Engineer: One target arginine stands out at this site, with two acidic side chains and a tyrosine from the binder gathered around it. The target is an HTH arsR-type domain-containing protein from Pseudomonadota, and the binder is a nanobody, numbered sequentially along its chain.

Target: MLESDVQPLSAGQVEDVAEVFRLLGEPNRLRIVLACLDGAHEVGEIVERLGLSQSLTSHHLRLLRTARILRAERRGRHVAYALDDDHVRDVVANMVAHLTEAHDHHGHSHPPHDGDLDQSEGAER

Starting nanobody: EVQLVESGGGLVQTGDSLRLSCAASGSTSVPLSMAWFRQAPGKQRELVARVDILGYAEYADFAKVRFTISRDTAKQTVYLQMSSLRPEDTAVYYCAVIYGSREYWGQGTQVTVSS

Predicted structure:
């Protein structure tokens, strides 16, 4: 059997991926996603941790939920938000790791490599 | 292979301070959560403090006045500054780290506070 068949992305799929990155590119939305990387959190917790207004936080949560970057979980009378799946978690965590790696090149982050390694889940025991 | 190396434990007297360190290595990702737990002889392991990727810290009630957790993301290291130590703080202190969906644990470092 040949290796798995790699289908070209459609224009619509490219647009969908681009929209995810656009949403993550707004710093307050990114901070909300970062706050949810380790699990589910209620709006009040997110507001407190980030120092954002409740209305702004709720607005960003709605956008992130609609885009399926976050999902809502009901906890009794409360709603908590968590990452919808591991793919976005891995992308965000890997980018943070990339940007915080110690490099000896005078603070300029121009890595000349292709960056095609996926090692985010490989270190389990 | 993820590895956690704790250090900074030891024997001290009541009222002293200690700083524990735990360095994580072996992953190309970033720790999503880093925490300290402790287990005293004959007792259940209990959370001391936890810090998320943004630096937000949560503390057990016994720790929130006397202990401070912090992290250095570039070094993948978490610290626990312990002040005004008491004999009841005597325990093995364990580092715990979340990478992706997995939780990893260190071997522990002994803290003994003599009266």
């Amino acid at each position: 059997m040949l290796e798995s068949d790699v289908q070209p992305l459609s224009a619509g799929q490219v647009e969908d991926v681009a929209e995810v990155f656009r949403l993550l590119g707004e710093p307050n939305r990114l901070r909300i996603v970062l706050a949810c990387l380790d699990g589910a959190h209620e709006v009040g917790e997110i507001v407190e941790r980030l120092g954002l207004s409740q209305s702004l936080t709720s607005h960003h949560l709605r956008l992130l939920r609609t885009a399926r970057i976050l999902r809502a979980e009901r906890r009794g009378r409360h709603v908590a938000y968590a990452l919808d799946d591991d793919h976005v978690r891995d992308v965000v965590a890997n980018m943070v790791a990339h940007l915080t790696e110690a490099h000896d090149h005078h603070g300029h982050s121009h890595p000349p490599h292709d960056g095609d390694l996926d090692q985010s889940e490989g270190a389990e025991r | 292979e993820v590895q956690l190396v704790e250090s900074g434990g030891g024997l001290v007297q009541t009222g002293d301070s200690l700083r524990l360190s735990c360095a994580a290595s072996g992953s190309t990702s970033v720790p999503l959560s880093m925490a300290w737990f402790r287990q005293a002889p004959g007792k259940q392991r209990e959370l001391v403090a936890r810090v998320d990727i943004l630096g937000y810290a949560e503390y057990a009630d016994f720790a929130k006045v006397r202990f401070t957790i912090s992290r250095d993301t570039a070094k993948q290291t978490v610290y626990l500054q312990m002040s005004s130590l008491r004999p009841e703080d005597t325990a093995v202190y364990y580092c715990a780290v979340i990478y992706g969906s997995r939780e990893y644990w260190g071997q522990g470092t002994q803290v003994t506070v003599s009266s």

Analyst: That arginine is R49, and near it lies a hydrophobic patch formed by the target's L34, A35, L37 and V96. All structures and binding effects here are computed, so they are plausible estimates rather than measurements.

Engineer: What does T28I do in the binder's CDR1? The threonine only grazes target A97.

Analyst: It gives a predicted loss, so the starting design remains the current lead. The nanobody can no longer be placed reliably, which leaves no trustworthy contacts to explain why.

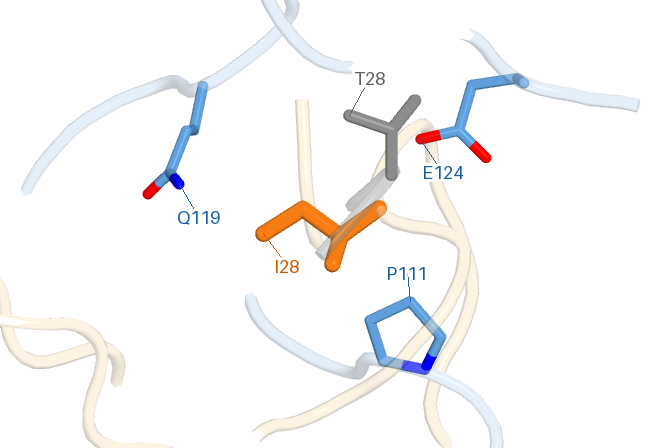
T28I, with the old side chain in gray, the new one in orange, and target P111, Q119 and E124 in blue. The close-ups each come from a single predicted structure, whose polar contacts are dashed; the text goes by what most predictions agree on, which may be fewer bonds.

Engineer: And Y56L in CDR2, where the tyrosine lies against target R49?

Analyst: That design is predicted to bind more weakly and is set aside. Its pose is uncertain, but a flat ring may suit arginine's planar, charged group better than a branched aliphatic chain does.

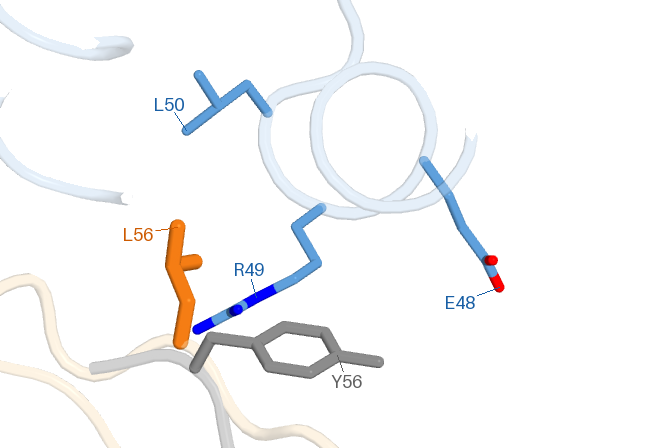
Y56L beside target E48, R49 and L50.

Engineer: In CDR1, L32 touches target L37 and R89. How does L32A fare?

Analyst: It is expected to enhance affinity and becomes the current lead. Alanine keeps target L37 and meets D38 in place of R89. A smaller side chain probably lets the loop settle closer.

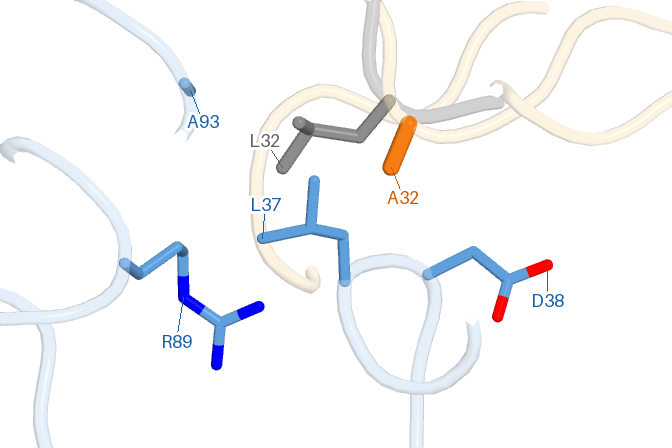
L32A with target L37, D38, R89 and A93.

Engineer: With that alanine against target L37 and D38, what about A32P?

Analyst: Predicted binding is about the same, so alanine stays. Proline keeps both contacts in a shifted pose. Binder S29 takes over from V30 against target A93, and binder S33 hydrogen-bonds to target D38. A compact ring seems acceptable here.

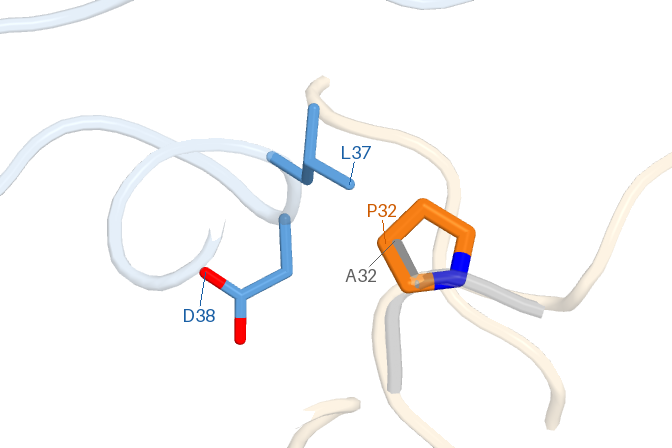
A32P with target L37 and D38, the old binder overlaid on the new pose.

Engineer: L54 in CDR2 sits against target R31, L34 and A35. What happens with L54Y?

Analyst: A large predicted loss follows, and leucine is kept. No dependable pose emerges. Tyrosine may be too long and rigid for a spot that accommodates leucine.

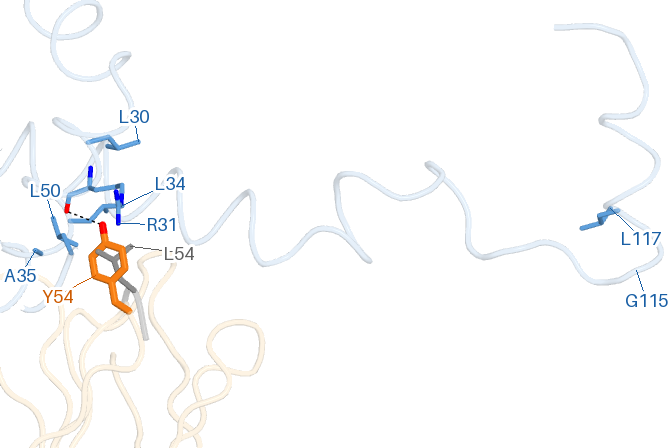
L54Y with target L30, R31, L34, A35, L50, G115 and L117.

Engineer: Its neighbor I53 contacts target L34, L37 and V96. What does I53N do?

Analyst: It is expected to reduce affinity sharply, so isoleucine stays. The placement becomes unreliable. Asparagine is similar in size but polar, and burying its amide among hydrophobic side chains would likely leave it without hydrogen-bond partners.

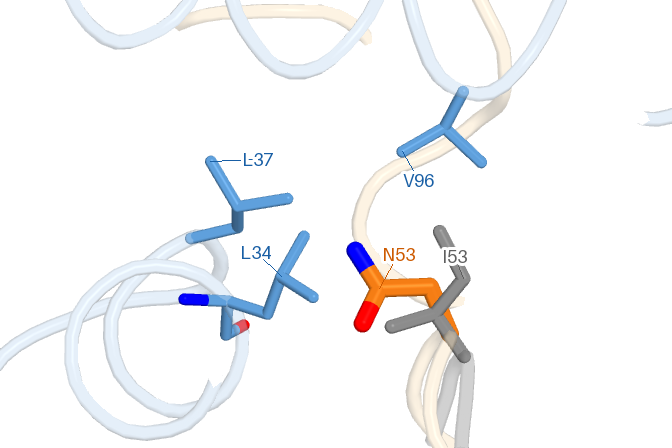
I53N with target L34, L37 and V96.

Engineer: How about S33E in CDR1, where serine rests against target D38?

Analyst: The design is predicted to bind far more weakly and is dropped. There is no clear pose to inspect, but a longer, negative side chain beside aspartate plausibly brings both crowding and repulsion.

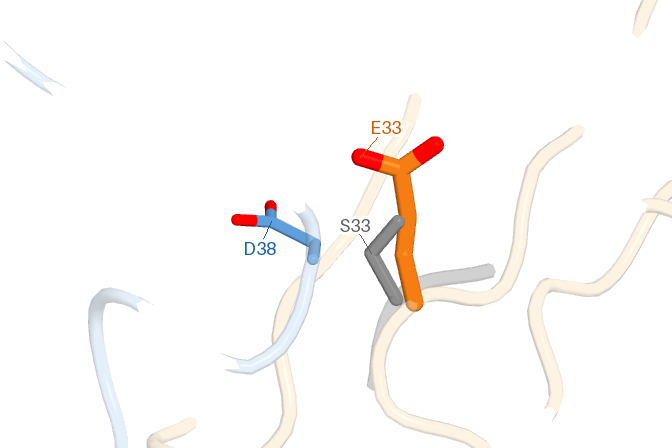
S33E beside target D38.

Engineer: Y99 in CDR3 has no consistent contact with the target. What comes of Y99M?

Analyst: A predicted gain, and methionine joins A32 in the current lead. It makes no consistent contact in this design either, so the contacts do not explain the result.

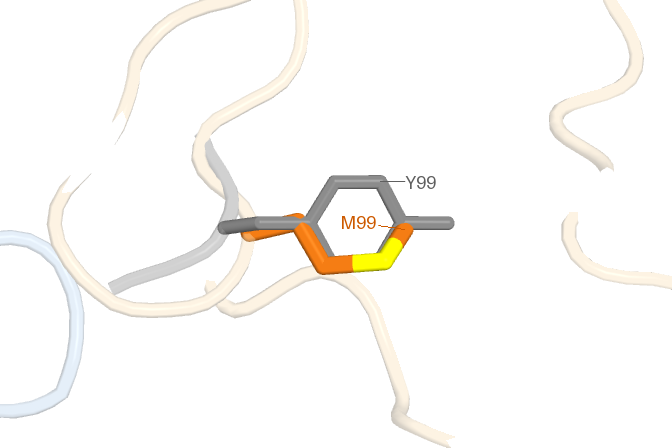
Y99M, with no target residue near enough to draw.

Engineer: Binder Y56 now hydrogen-bonds to target E48 as well as lying on R49. And Y56F?

Analyst: Expected affinity is essentially unchanged, and the current lead keeps tyrosine. Phenylalanine gives up the hydrogen bond but holds target R49, suggesting that the ring matters more than the hydroxyl.

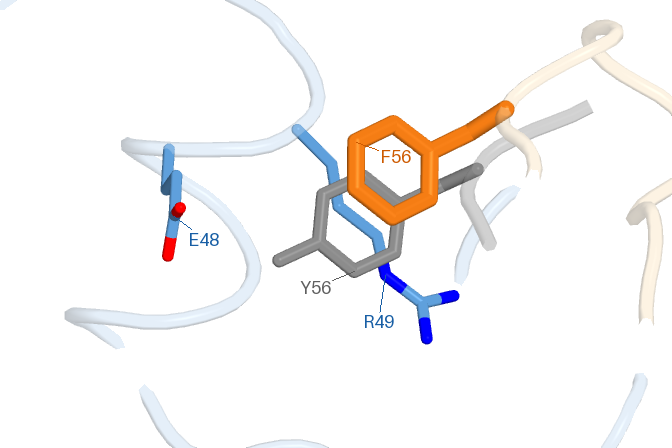
Y56F with target E48 and R49.

Engineer: S29 in CDR1 brushes target A93, N94 and A97. What does S29T change?

Analyst: Little in predicted binding, so it is not adopted. Threonine forms a hydrogen bond to target N94, which may merely replace one that each partner could make with water.

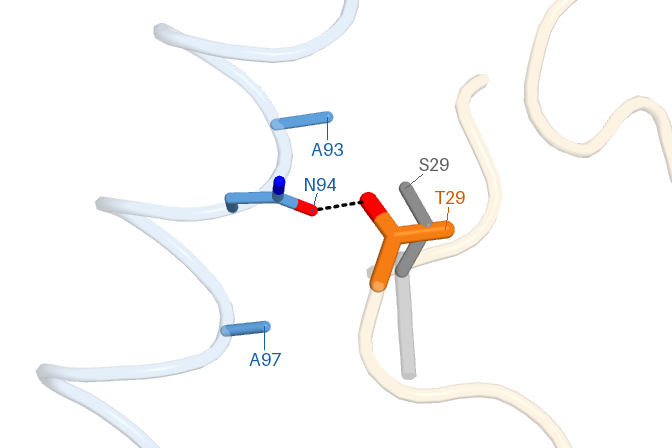
S29T with target A93, N94 and A97.

Engineer: In the same loop, P31 has no lasting target contact. How does P31A do?

Analyst: It is predicted to bind more tightly and is carried forward. Alanine also lacks a steady partner, so direct contacts offer no explanation. Removing proline's backbone constraint might let CDR1 take a more suitable shape.

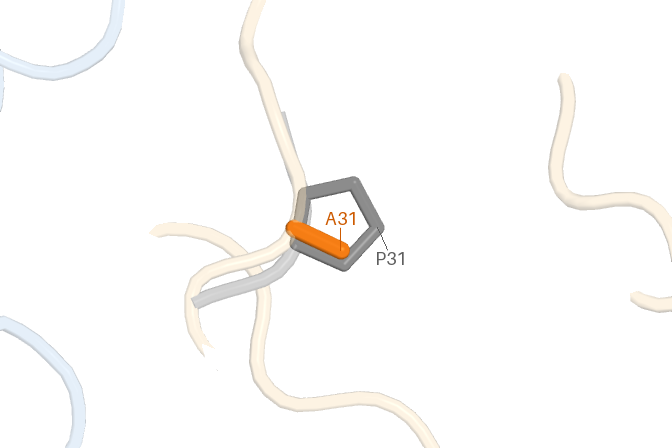
P31A, with no target residue within drawing range.

Engineer: What about A32G, which removes the methyl group touching target L37 and D38?

Analyst: The prediction is about level, and alanine remains. Glycine only skims those residues. Binder S29 and A31 gain target A93, and binder S33 bonds to target D38, while binder V30 loses target A93 and V96 and binder L54 loses target R31. These changes may cancel out.

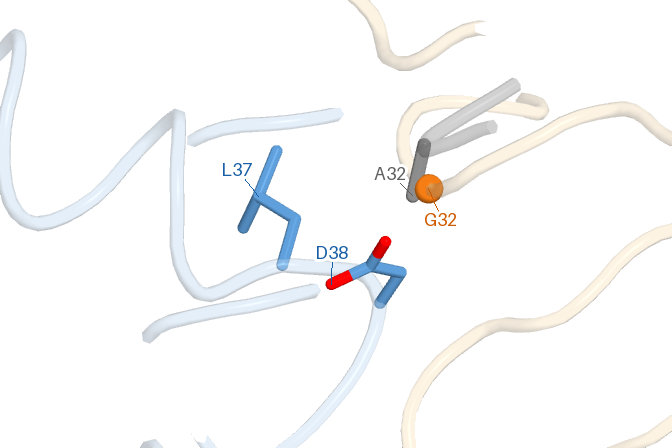
A32G with target L37 and D38.

Engineer: And Y56S, replacing the ring that lies on target R49?

Analyst: That substitution is expected to reduce affinity and is left out. Serine hardly reaches the arginine. Together with the leucine and phenylalanine designs, this points to a preference for an aromatic face, perhaps through a cation–π interaction.

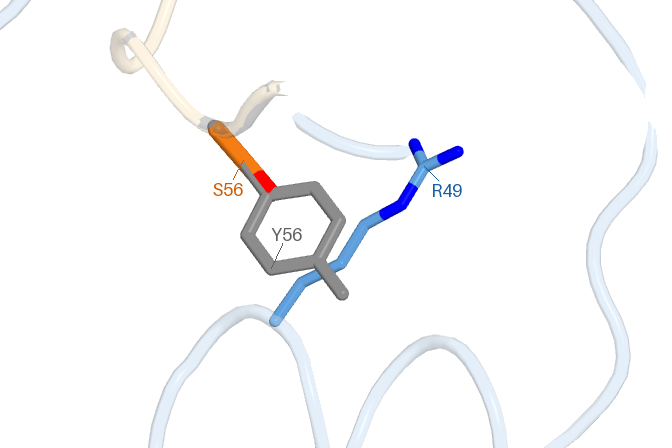
Y56S with target R49, the old binder superimposed on the new pose.

Engineer: Binder T28 grazes target A97 and E101, binder S29 hydrogen-bonds to target N94, and E58 in CDR2 forms a salt bridge with target R49. What does T28I+S29Y+E58D do?

Analyst: It makes no appreciable predicted difference, so the current lead stands. I28 meets target D90, A93 and N94, Y29 finds no stable partner, and D58 keeps the salt bridge. As the pose shifts, binder A31 gains target A93 and V96 and binder S33 bonds to target D38, while binder V30 and A32 give up contacts. T28I alone is a predicted loss in the starting design, so its effect seems to depend on its surroundings.

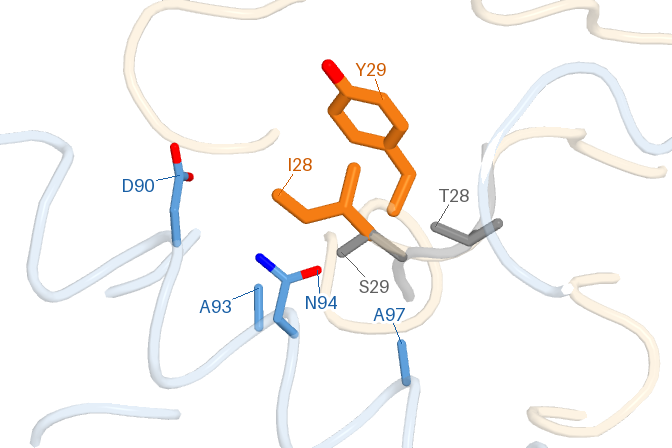
T28I+S29Y with target D90, A93, N94 and A97, the old binder overlaid on the new pose.

Engineer: Binder I53 spans target L34, L37 and V96. How does I53V compare?

Analyst: It is a predicted loss, and isoleucine is retained. Valine reaches only L34, and the pose moves. Binder A31 picks up target A93 and V96 and binder S33 bonds to target D38, but binder V30 leaves target A93 and binder A32 leaves target L37 and D38. In this background, the shorter side chain apparently covers too little of the patch.

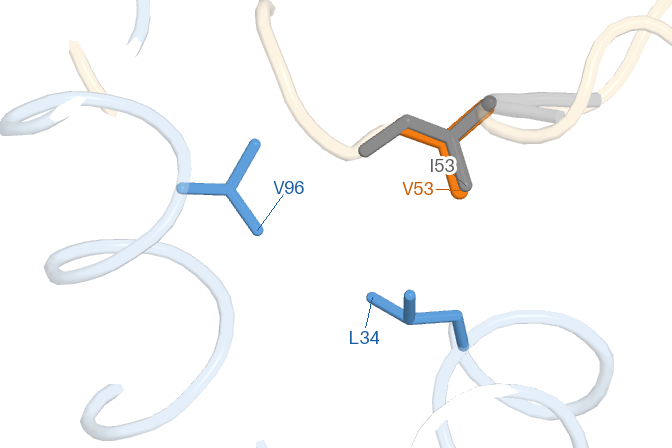
I53V with target L34 and V96, the old binder laid over the new pose.

Engineer: What of S29V, given the serine's hydrogen bond to target N94?

Analyst: Predicted affinity holds steady, and serine stays. Valine lies against target A93 and N94 in a shifted pose. Binder S33 and G100 hydrogen-bond to target D38 and binder M99 reaches target R89, while binder L54 loses target R31. The serine's bond appears replaceable.

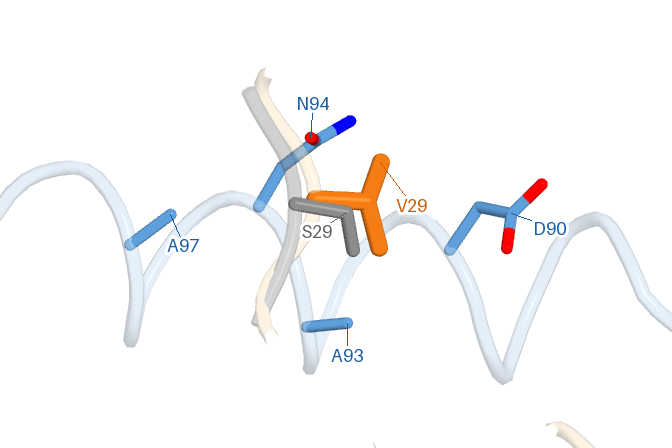
S29V with target D90, A93, N94 and A97.

Engineer: And S29W+Y56F+A57T? The serine bonds to target N94, the tyrosine lies on target R49, and A57 in CDR2 has no regular target contact.

Analyst: The combination is predicted to bind more tightly and becomes the current lead. W29 covers target D90, A93 and N94, F56 keeps R49, and T57 has no steady partner. New hydrogen bonds link binder T28 to target N94 and binder S33 to target D38. Binder V30 trades packing on target A93 for a backbone hydrogen bond, and binder L54 loses target R31. Tryptophan's broad face on the helix is a plausible cause, but no design isolates it.

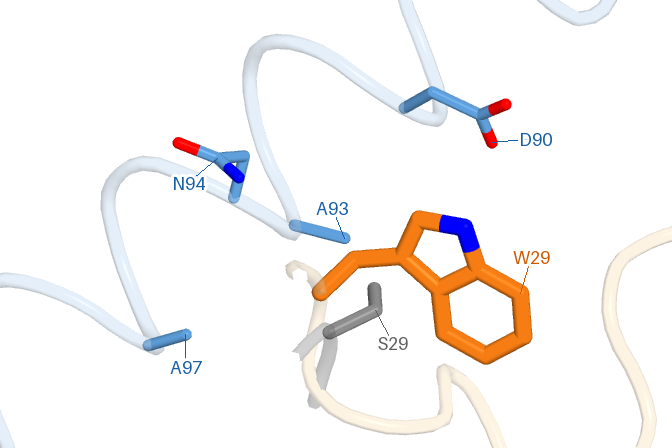
S29W with target D90, A93, N94 and A97.

Engineer: In this lead, binder I53 still touches target L34, L37 and V96. What does I53V do here?

Analyst: Predicted binding is roughly unchanged, so isoleucine stays. Valine again reaches only L34, while binder V30 regains its packing against target A93. The revised interface may hold the nanobody in place well enough to tolerate the shorter side chain.

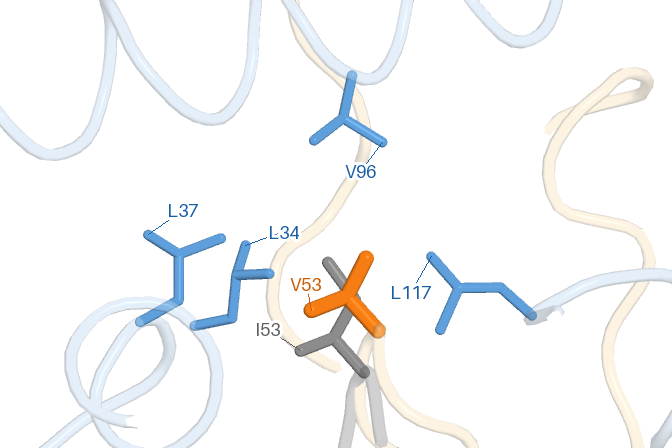
I53V with target L34, L37, V96 and L117.

Engineer: G100 in CDR3 makes a backbone-to-backbone hydrogen bond with target D38. What about G100Q?

Analyst: It is expected to reduce affinity, and glycine is kept. The backbone bond moves to target L37. Glutamine also touches target G39, A82 and L83, bonds to the L83 backbone, and bonds through its own backbone to target R89. Binder V30 gains packing on target A93, but binder R102 loses its packing on target D86. Fitting a side chain here may strain the loop more than the added contacts repay.

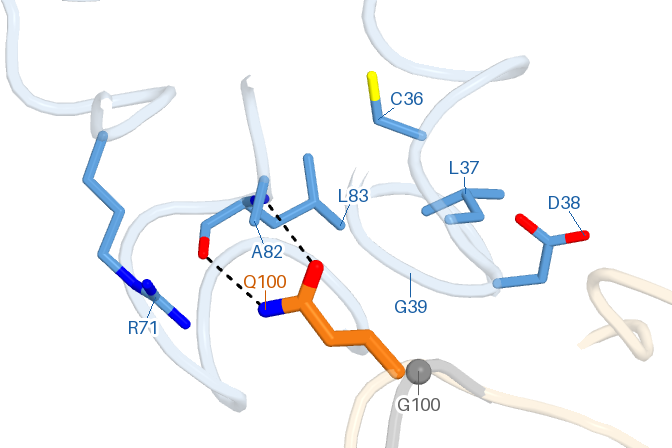
G100Q with target C36, L37, D38, G39, R71, A82 and L83, the old binder overlaid on the new pose.

Engineer: Which design comes out best overall?

Analyst: The one carrying S29W+P31A+L32A+Y56F+A57T+Y99M. It shows a large predicted gain over the start, and its interface is modelled with confidence.

Its sequence: EVQLVESGGGLVQTGDSLRLSCAASGSTWVAASMAWFRQAPGKQRELVARVDILGFTEYADFAKVRFTISRDTAKQTVYLQMSSLRPEDTAVYYCAVIMGSREYWGQGTQVTVSS

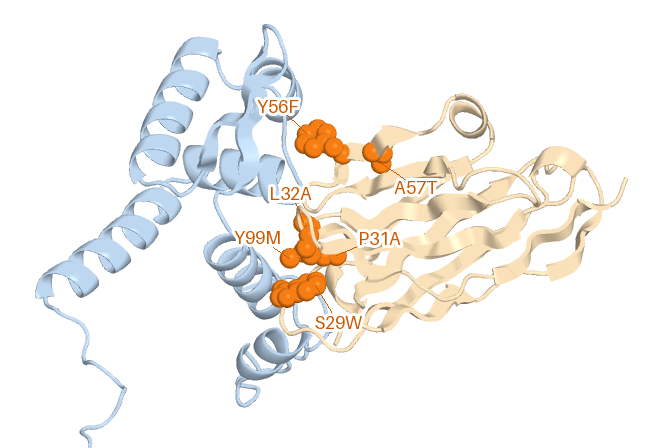
The whole final complex, with the target in pale blue, the binder in pale orange, and side chains that differ from the start as orange spheres.

Engineer: So what does this target want from a binder?

Analyst: The predictions favor aliphatic side chains at binder positions 53 and 54, covering target L34, A35, L37 and V96. Isoleucine is the safer choice at 53, since valine's tolerance depends on the background. Target R49 is best met by an aromatic ring at binder 56, with binder D52 supplying a salt bridge.

In CDR1, they favor alanine over proline at 31, a compact residue at 32 and serine at 33 beside target D38. Binder W29 and V30 lie along the helix bearing target A93, though tryptophan is supported only as part of a combination. In CDR3, they favor methionine over tyrosine at 99 and glycine at 100, while binder R102 pairs with target D86 and D90.

On the binder, they argue against a polar amide at 53, a bulky ring at 54, an acid at 33, leucine at 32, losing the ring at 56, and glutamine at 100, despite the extra contacts it makes.